# Mutational analysis of a nanobody designed against CsgC

The binding site on the curli assembly protein CsgC, from Alcaligenaceae, poses a problem of mixed chemistry. Its strands display acidic and basic side chains among small hydrophobic ones, with loops alongside, so a binder must cover nonpolar surface without leaving buried charges unpaired. All structures and binding effects described here were computed and, however plausible, remain unmeasured predictions.

Target sequence: MNVDADIQVWLETVAGTQPSVIVPYVQSAGGGPLHYEIQAVREGPQGRAVIRQGSNVTLAAGKPTALSNMAISRNSGETCDIVIFITGKEGSLPESGRSYQFPCPD

Starting nanobody: EVQLVESGGGLVQAGGSLGLSCSASGLTFSLVLMGWYRQAPGKQREFVARITSGGSTSYADTVKGRFTISRDNAKNTVYLQMNSLKPEDTAVYYCSSLDFLAQEYWGQGTLVTVSS

Here is the predicted structure of the unmutated complex.
Amino acid sequence: MNVDADIQVWLETVAGTQPSVIVPYVQSAGGGPLHYEIQAVREGPQGRAVIRQGSNVTLAAGKPTALSNMAISRNSGETCDIVIFITGKEGSLPESGRSYQFPCPD
Amino acid sequence: EVQLVESGGGLVQAGGSLGLSCSASGLTFSLVLMGWYRQAPGKQREFVARITSGGSTSYADTVKGRFTISRDNAKNTVYLQMNSLKPEDTAVYYCSSLDFLAQEYWGQGTLVTVSS
């Protein structure tokens, strides 16, 4: 399956969590298997910190699927970005993949 | 093999401008986070700027408003436009990448010297 324009990706933040917990969601009209990688990248005076999670998931056509959640903490003055990569099947080369960027929760 | 090759460094007068570029090969450029770091003699390497695969940018406070990071995915190249340069900007500037599996790659660096 091509991971082009019929893939939707968004984040929800779980209220009241500390550190903030995000839950990424993905939906595709056609469904099918995909691989995802989630990165939270922080930059600050002491350098870069990266949290990475990834797995395979099979989407049900037209229905939202929750991906692995992630707890995000950051120090004052750090930059923080979340990037979600959607690629084809596990083991596929990444040239057909797409990335989706989100701000980190406060 | 991943290669990051910086270019554009040189000598420039304070108040001047300089553009750096970094060509990347051996990676899927549209899926990498790219960044610039710098290291002055006797100092720790410090963050300058980064740009995510989707084009979101972030800057160190010391360069905000003066430096602009950008990318051209068709050319596998990331740029750093440096304006209003100060002697404190003198450093070796390094291009970096972080791929979708969180592997880090670094270039060899390009020297920028800002004279008063």

Numbering is sequential along each chain rather than by an antibody convention, and mutations always refer to the binder. Each variant was made from, and compared with, the current lead, initially the starting nanobody.

## G54S/S58L/L98F

G54S/S58L/L98F was far inferior by the score, and no reliable binding pose emerged. In CDR2, binder Gly54 had grazed target Ser99 and Gln101, and binder Ser58 had rested on target Thr79. In CDR3, Leu98 had packed against target Val50. All three mutations added bulk, so crowding was plausible, although none could be blamed individually.

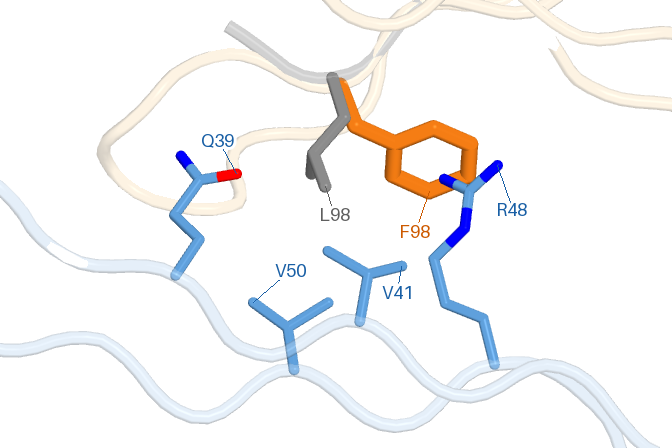
L98F overlaid on the earlier pose near target Val41 and Val50, with the old side chain gray, the new one orange and target residues blue. These views use one predicted model apiece and draw its polar contacts as dashes; the discussion ignores those that don't recur across predictions.

## S53G/S96E

S53G/S96E proved superior by the score and became the current lead. At the base of CDR3, Glu96 replaced a serine hydrogen bond to target Arg48 with a salt bridge. In CDR2, Gly53 gave up hydrogen bonds to target Ser99 and Gln101, and binder Leu31, Thr52 and Leu98 lost some packing. The charge pair, perhaps helped by glycine's flexibility, may have outweighed these losses.

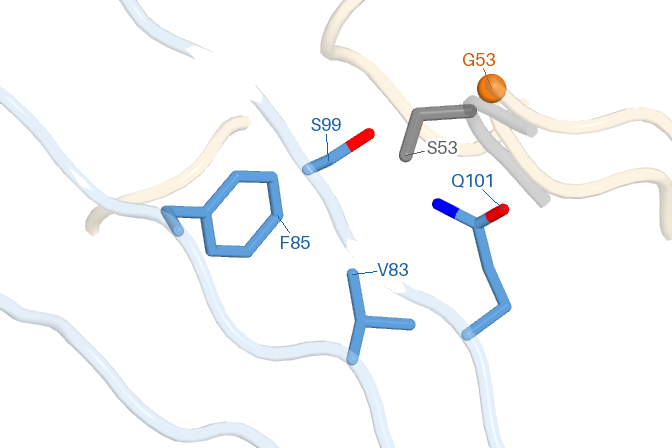
S53G beside target Ser99 and Gln101.

## L31M/R50N

The score placed L31M/R50N far below the current lead, and its pose was uncertain. Leu31 of CDR1 had packed on target Gly97 and Arg98. Arg50 of CDR2 had touched target Val41, hydrogen-bonded to Thr79 and formed salt bridges with Glu43 and Asp81. Short, neutral asparagine could not replace those charge pairs, a likely but unisolated cause.

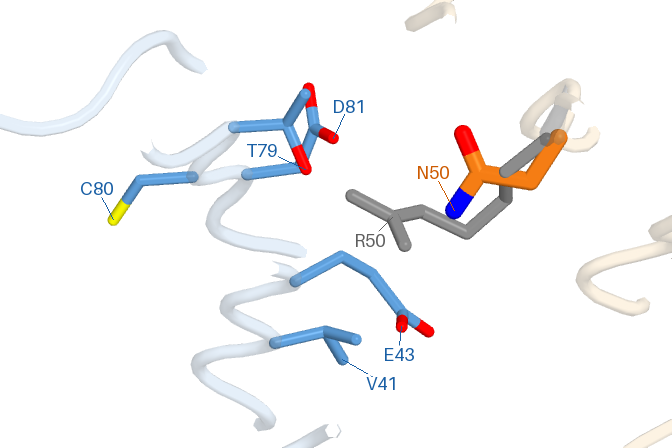
R50N overlaid on the earlier pose near target Glu43, Thr79 and Asp81.

## T28V/L98P

T28V/L98P was also much inferior, with no dependable pose. Thr28 of CDR1 had only brushed target Leu93, while binder Leu98 had packed on target Val41. Proline shortens the side chain and restricts the backbone, which may have distorted CDR3.

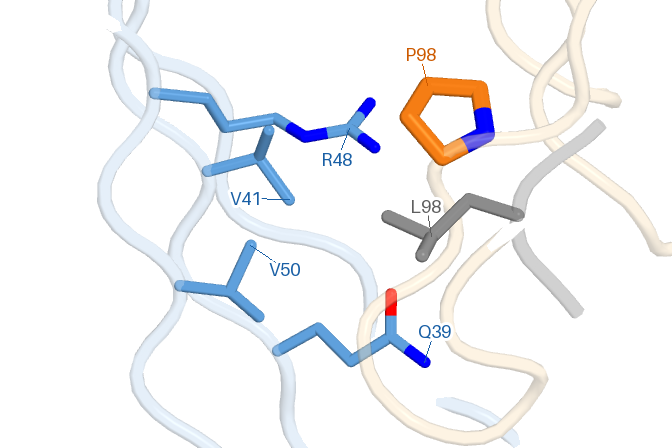
L98P overlaid on the earlier pose near target Val41 and Val50.

## F100P/L101Y

By the score, F100P/L101Y was superior, and both CDR3 mutations were carried forward. Pro100 kept the backbone hydrogen bond to target Gln39 and the packing on Phe85 and Leu93, but lost phenylalanine's contacts with target Glu37 and Ser92. Binder Tyr101 retained leucine's packing on target Glu37 and Arg52, added a backbone hydrogen bond to Arg52, and reached Gly91, bonding to its backbone. A stiffer loop and tyrosine's polar tip could both have helped.

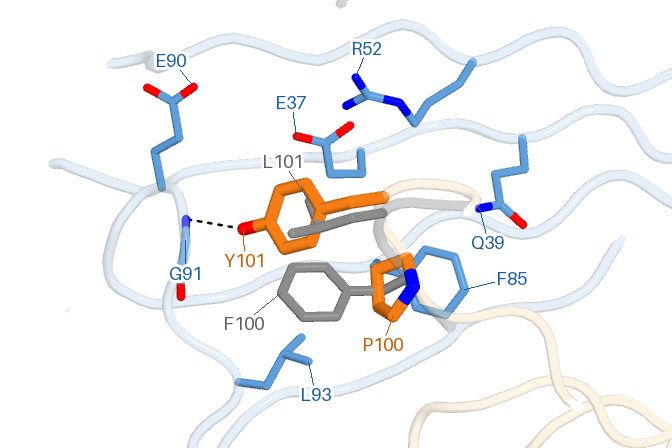
F100P and L101Y with target Glu37, Gln39, Arg52, Phe85 and Gly91.

## Y59F/Y101I

Y59F/Y101I was inferior by the score. Position 59 of CDR2 scarcely reached target Thr79 with either ring. Binder Ile101 still packed on target Glu37 and Arg52, but lost the Gly91 contact and both hydrogen bonds. This suggested that the tyrosine at 101 offered more than hydrophobic bulk.

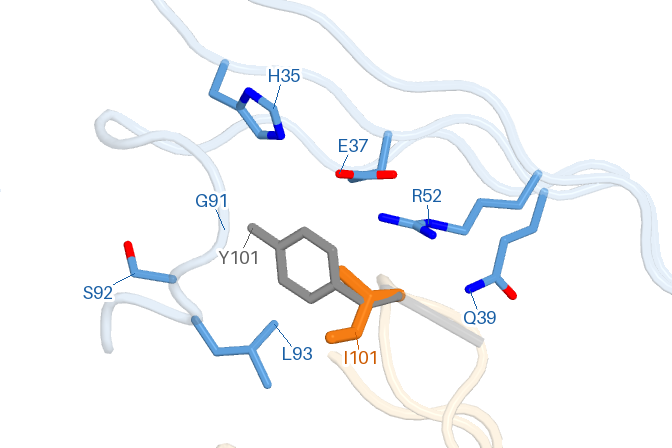
Y101I near target Glu37, Arg52 and Gly91.

## L31P/L98Y

With L31P/L98Y, the design was greatly inferior and could not be placed with confidence. Binder Leu31 had lain against target Gly97 and Arg98, while binder Leu98 had lightly touched target Gln39, Val41, Arg48 and Val50. Proline may have bent CDR1, or tyrosine may have been too large for its site.

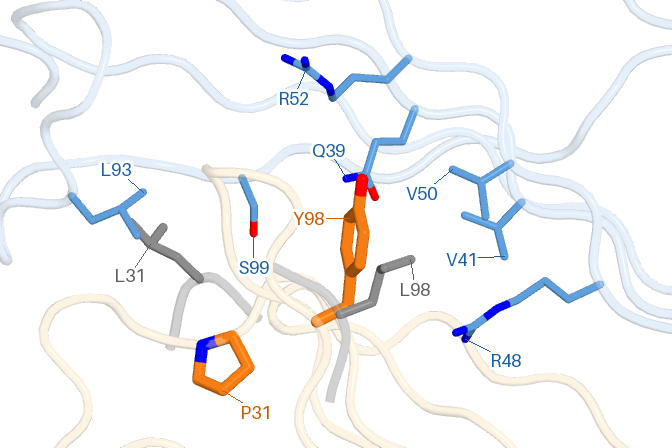
L98Y and L31P overlaid on the earlier pose near target Val41, Arg48, Val50 and Leu93.

## T52I/D99S

The score rated T52I/D99S inferior. In CDR2, Ile52 kept threonine's packing on target Gln101 and added Val83. In CDR3, Ser99 preserved aspartate's backbone hydrogen bond to target Gln39, and binder Thr28 gained a hydrogen bond to the backbone of target Pro94. The contacts did not explain the decline.

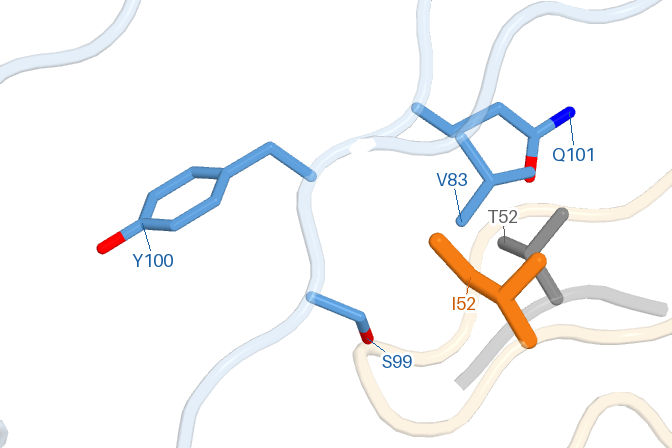
T52I beside target Val83 and Gln101.

## R50A/S56Y

R50A/S56Y was far inferior to the current lead and yielded no credible pose. Alanine removed the side chain with which binder Arg50 had engaged target Val41, Thr79 and Asp81. Tyrosine placed a large ring where Ser56 of CDR2 had packed on target Gln101. Either the lost salt bridge or crowding could have been responsible.

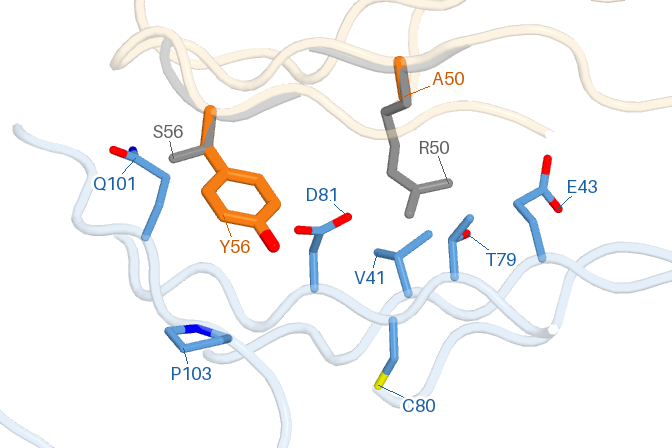
S56Y and R50A overlaid on the earlier pose near target Thr79, Asp81 and Gln101.

## T52I/L98S/D99Q

The triple variant T52I/L98S/D99Q was markedly inferior, its pose unresolved. Binder Thr52 had packed on target Gln101, binder Asp99 had bonded through its backbone to target Gln39, and binder Leu98 had made only light contacts. Isoleucine at 52 had been compatible with a pose in T52I/D99S, so suspicion fell on the CDR3 mutations, which may have altered the loop's shape.

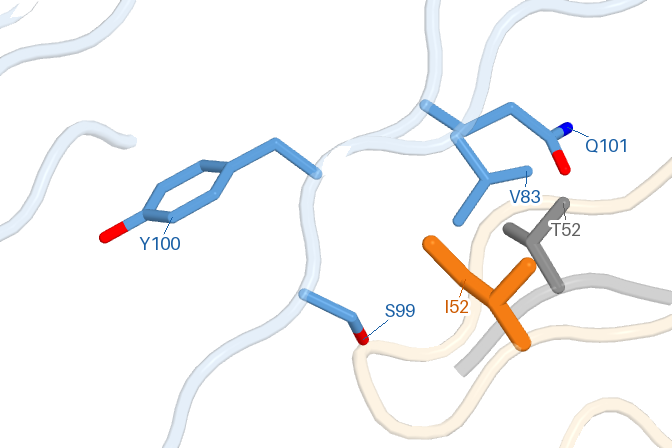
T52I near target Val83 and Gln101.

## L31D/S58H

L31D/S58H likewise proved far inferior by the score, without a trustworthy pose. Aspartate introduced a charge where binder Leu31 had packed on target Gly97 and Arg98. Histidine enlarged binder Ser58, which had touched target Thr79 and hydrogen-bonded to Asp81. Both replacements plausibly disrupted close fits.

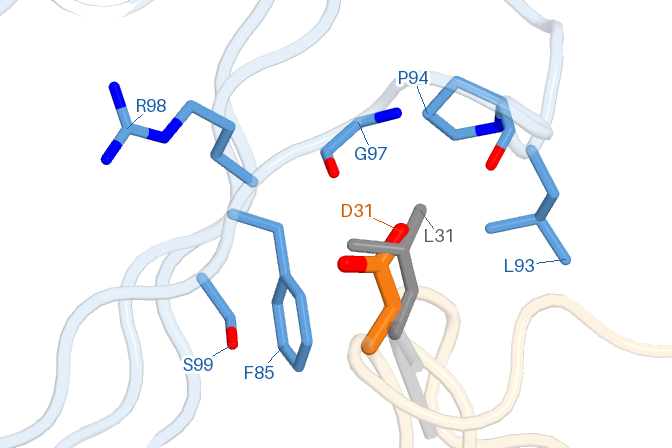
L31D near target Phe85, Gly97 and Arg98.

## G54P/T57A/Q103R

Superior by the score, G54P/T57A/Q103R became the current lead. Binder Pro54 packed on target Ser99, Tyr100 and Gln101, a strand that glycine had only skimmed. Position 57 of CDR2 made no persistent contact before or after, and Arg103 of CDR3 gained only a glancing one with target Leu93. The new CDR2 packing was the likeliest explanation, though it was not tested alone.

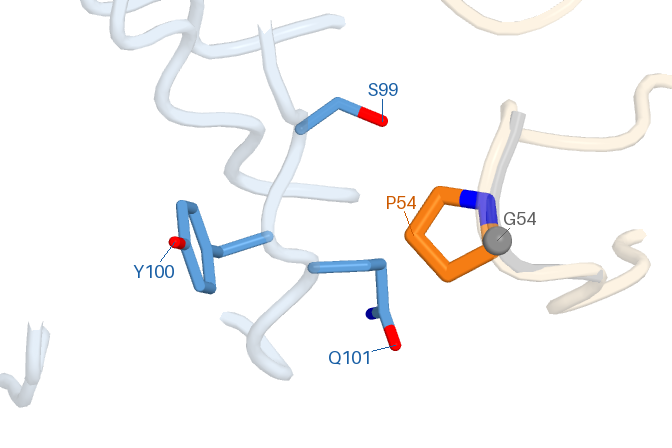
G54P beside target Ser99, Tyr100 and Gln101.

## T52A/P54D

T52A/P54D was superior in turn and was adopted. Binder Thr52 had packed on target Asp81, Val83 and Gln101, whereas Ala52 lay along target Ser99, Tyr100 and Gln101. Binder Asp54 kept proline's contact with target Tyr100 and formed a backbone-to-backbone hydrogen bond with target Ser99.

In CDR1, Ser30 gained hydrogen bonds to the backbones of target Gly97 and Ser99, and Thr28 packed on target Ser96. Binder Leu33 lost contact with target Val41, and binder Arg50 and Ser58 with target Thr79. A smaller residue at 52 and a restored backbone NH at 54 may have let both loops settle against the strand.

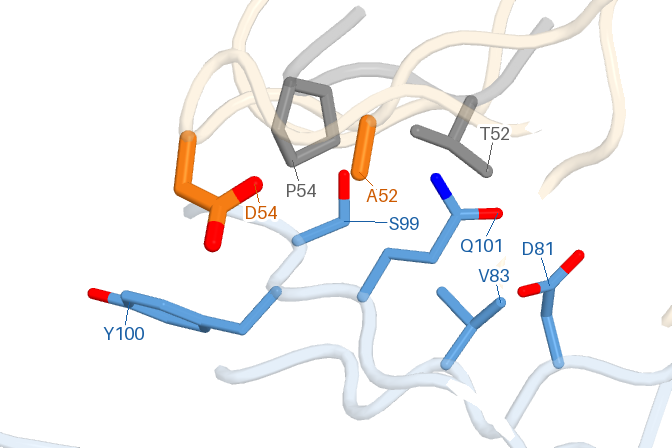
P54D and T52A with target Val83, Ser99, Tyr100 and Gln101.

## L31D/L33Y

The score showed L31D/L33Y to be far inferior. Binder Leu31 had packed on target Phe85, Thr87, Pro94, Gly97 and Arg98 and bonded through its backbone to target Ser99. Aspartate barely reached target Phe85 and Arg98, and binder Thr28 lost its hold on the target's Pro94–Ser96 loop. Tyr33 of CDR1 kept leucine's contact with target Val83, adding Phe85 and a hydrogen bond to Gln101, but this apparently could not offset the lost packing.

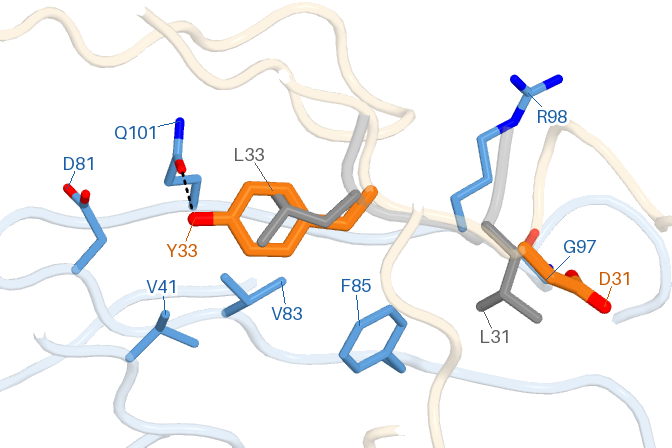
L31D and L33Y with target Val83, Phe85, Arg98 and Gln101.

## S30G/R50I

S30G/R50I was much inferior by the score. Binder Gly30 lost serine's hydrogen bonds to target Gly97 and Ser99. Binder Ile50 only grazed target Asp81 and Gln101, forfeiting arginine's salt bridges to Glu43 and Asp81, its packing on Val41 and its hydrogen bond to Gln101. Binder Gly53 and Ser56 also lost backbone bonds to the target. Relieving the proximity of two positive charges, binder Arg50 and target Arg48, evidently did not compensate.

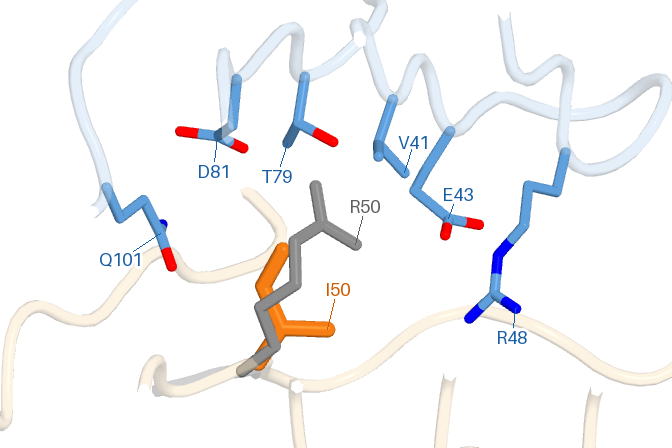
R50I near target Glu43, Arg48, Asp81 and Gln101.

## T28Y/R50A

For T28Y/R50A the outcome was far inferior, and the pose shifted. Binder Tyr28 kept threonine's packing on target Glu95, but lost the Ser96 contact and the hydrogen bond to Pro94. Binder Ala50 formed no salt bridges and hardly touched target Thr79. Binder Val32 and Leu33 found new packing, while binder Ser30 lost its hydrogen bonds and Leu31 left target Phe85. Removing anchors from two loops probably allowed the nanobody to slide.

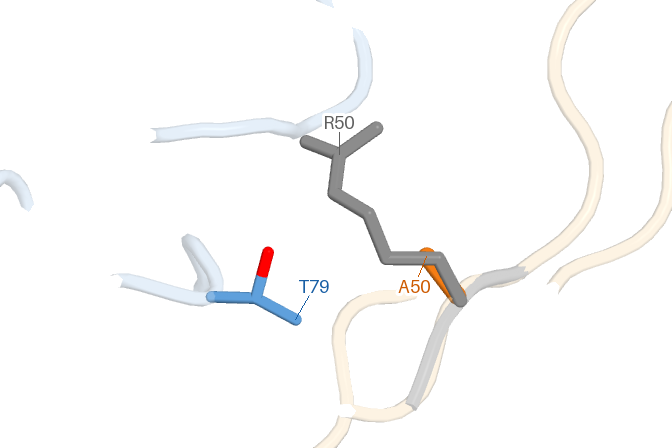
R50A near target Thr79, with the old binder overlaid on the new pose.

## What the predictions favor

The best design was the T52A/P54D variant, which carried T52A/S53G/G54D/T57A/S96E/F100P/L101Y/Q103R relative to the start. It was far superior to the starting nanobody by the score, and its interface was predicted with confidence.

Final nanobody: EVQLVESGGGLVQAGGSLGLSCSASGLTFSLVLMGWYRQAPGKQREFVARIAGDGSASYADTVKGRFTISRDNAKNTVYLQMNSLKPEDTAVYYCESLDPYAREYWGQGTLVTVSS

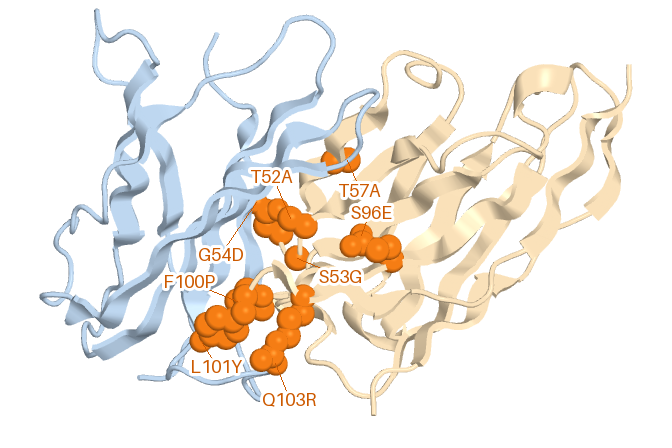
The final complex, with the target pale blue, the binder pale orange and side chains differing from the start as orange spheres.

Because mutations were made in groups, individual preferences remain inferences. The predictions favor complementary charges: binder Arg50 against target Glu43 and Asp81, and binder Glu96 and Glu104 against target Arg48, which framework Tyr37 also hydrogen-bonds. They favor leucine at binder 31, beside target Phe85 and Pro94, and at binder 98, on target Val41.

Along target Pro94 to Gln101, the modelled interface relies on compact residues and hydrogen bonds to the backbone, with binder Thr28, Ser30, Ala52, Gly53, Asp54 and Ser56 lining this stretch. In CDR3, the predictions favor backbone bonds from positions 99 and 100 to target Gln39, with proline at 100 and a tyrosine at 101 that reaches target Gly91.

The changes to avoid are neutralizing binder Arg50, replacing Leu31 or Leu98, and adding bulk at binder 52, 56 or 58, since every variant containing one was predicted to be inferior.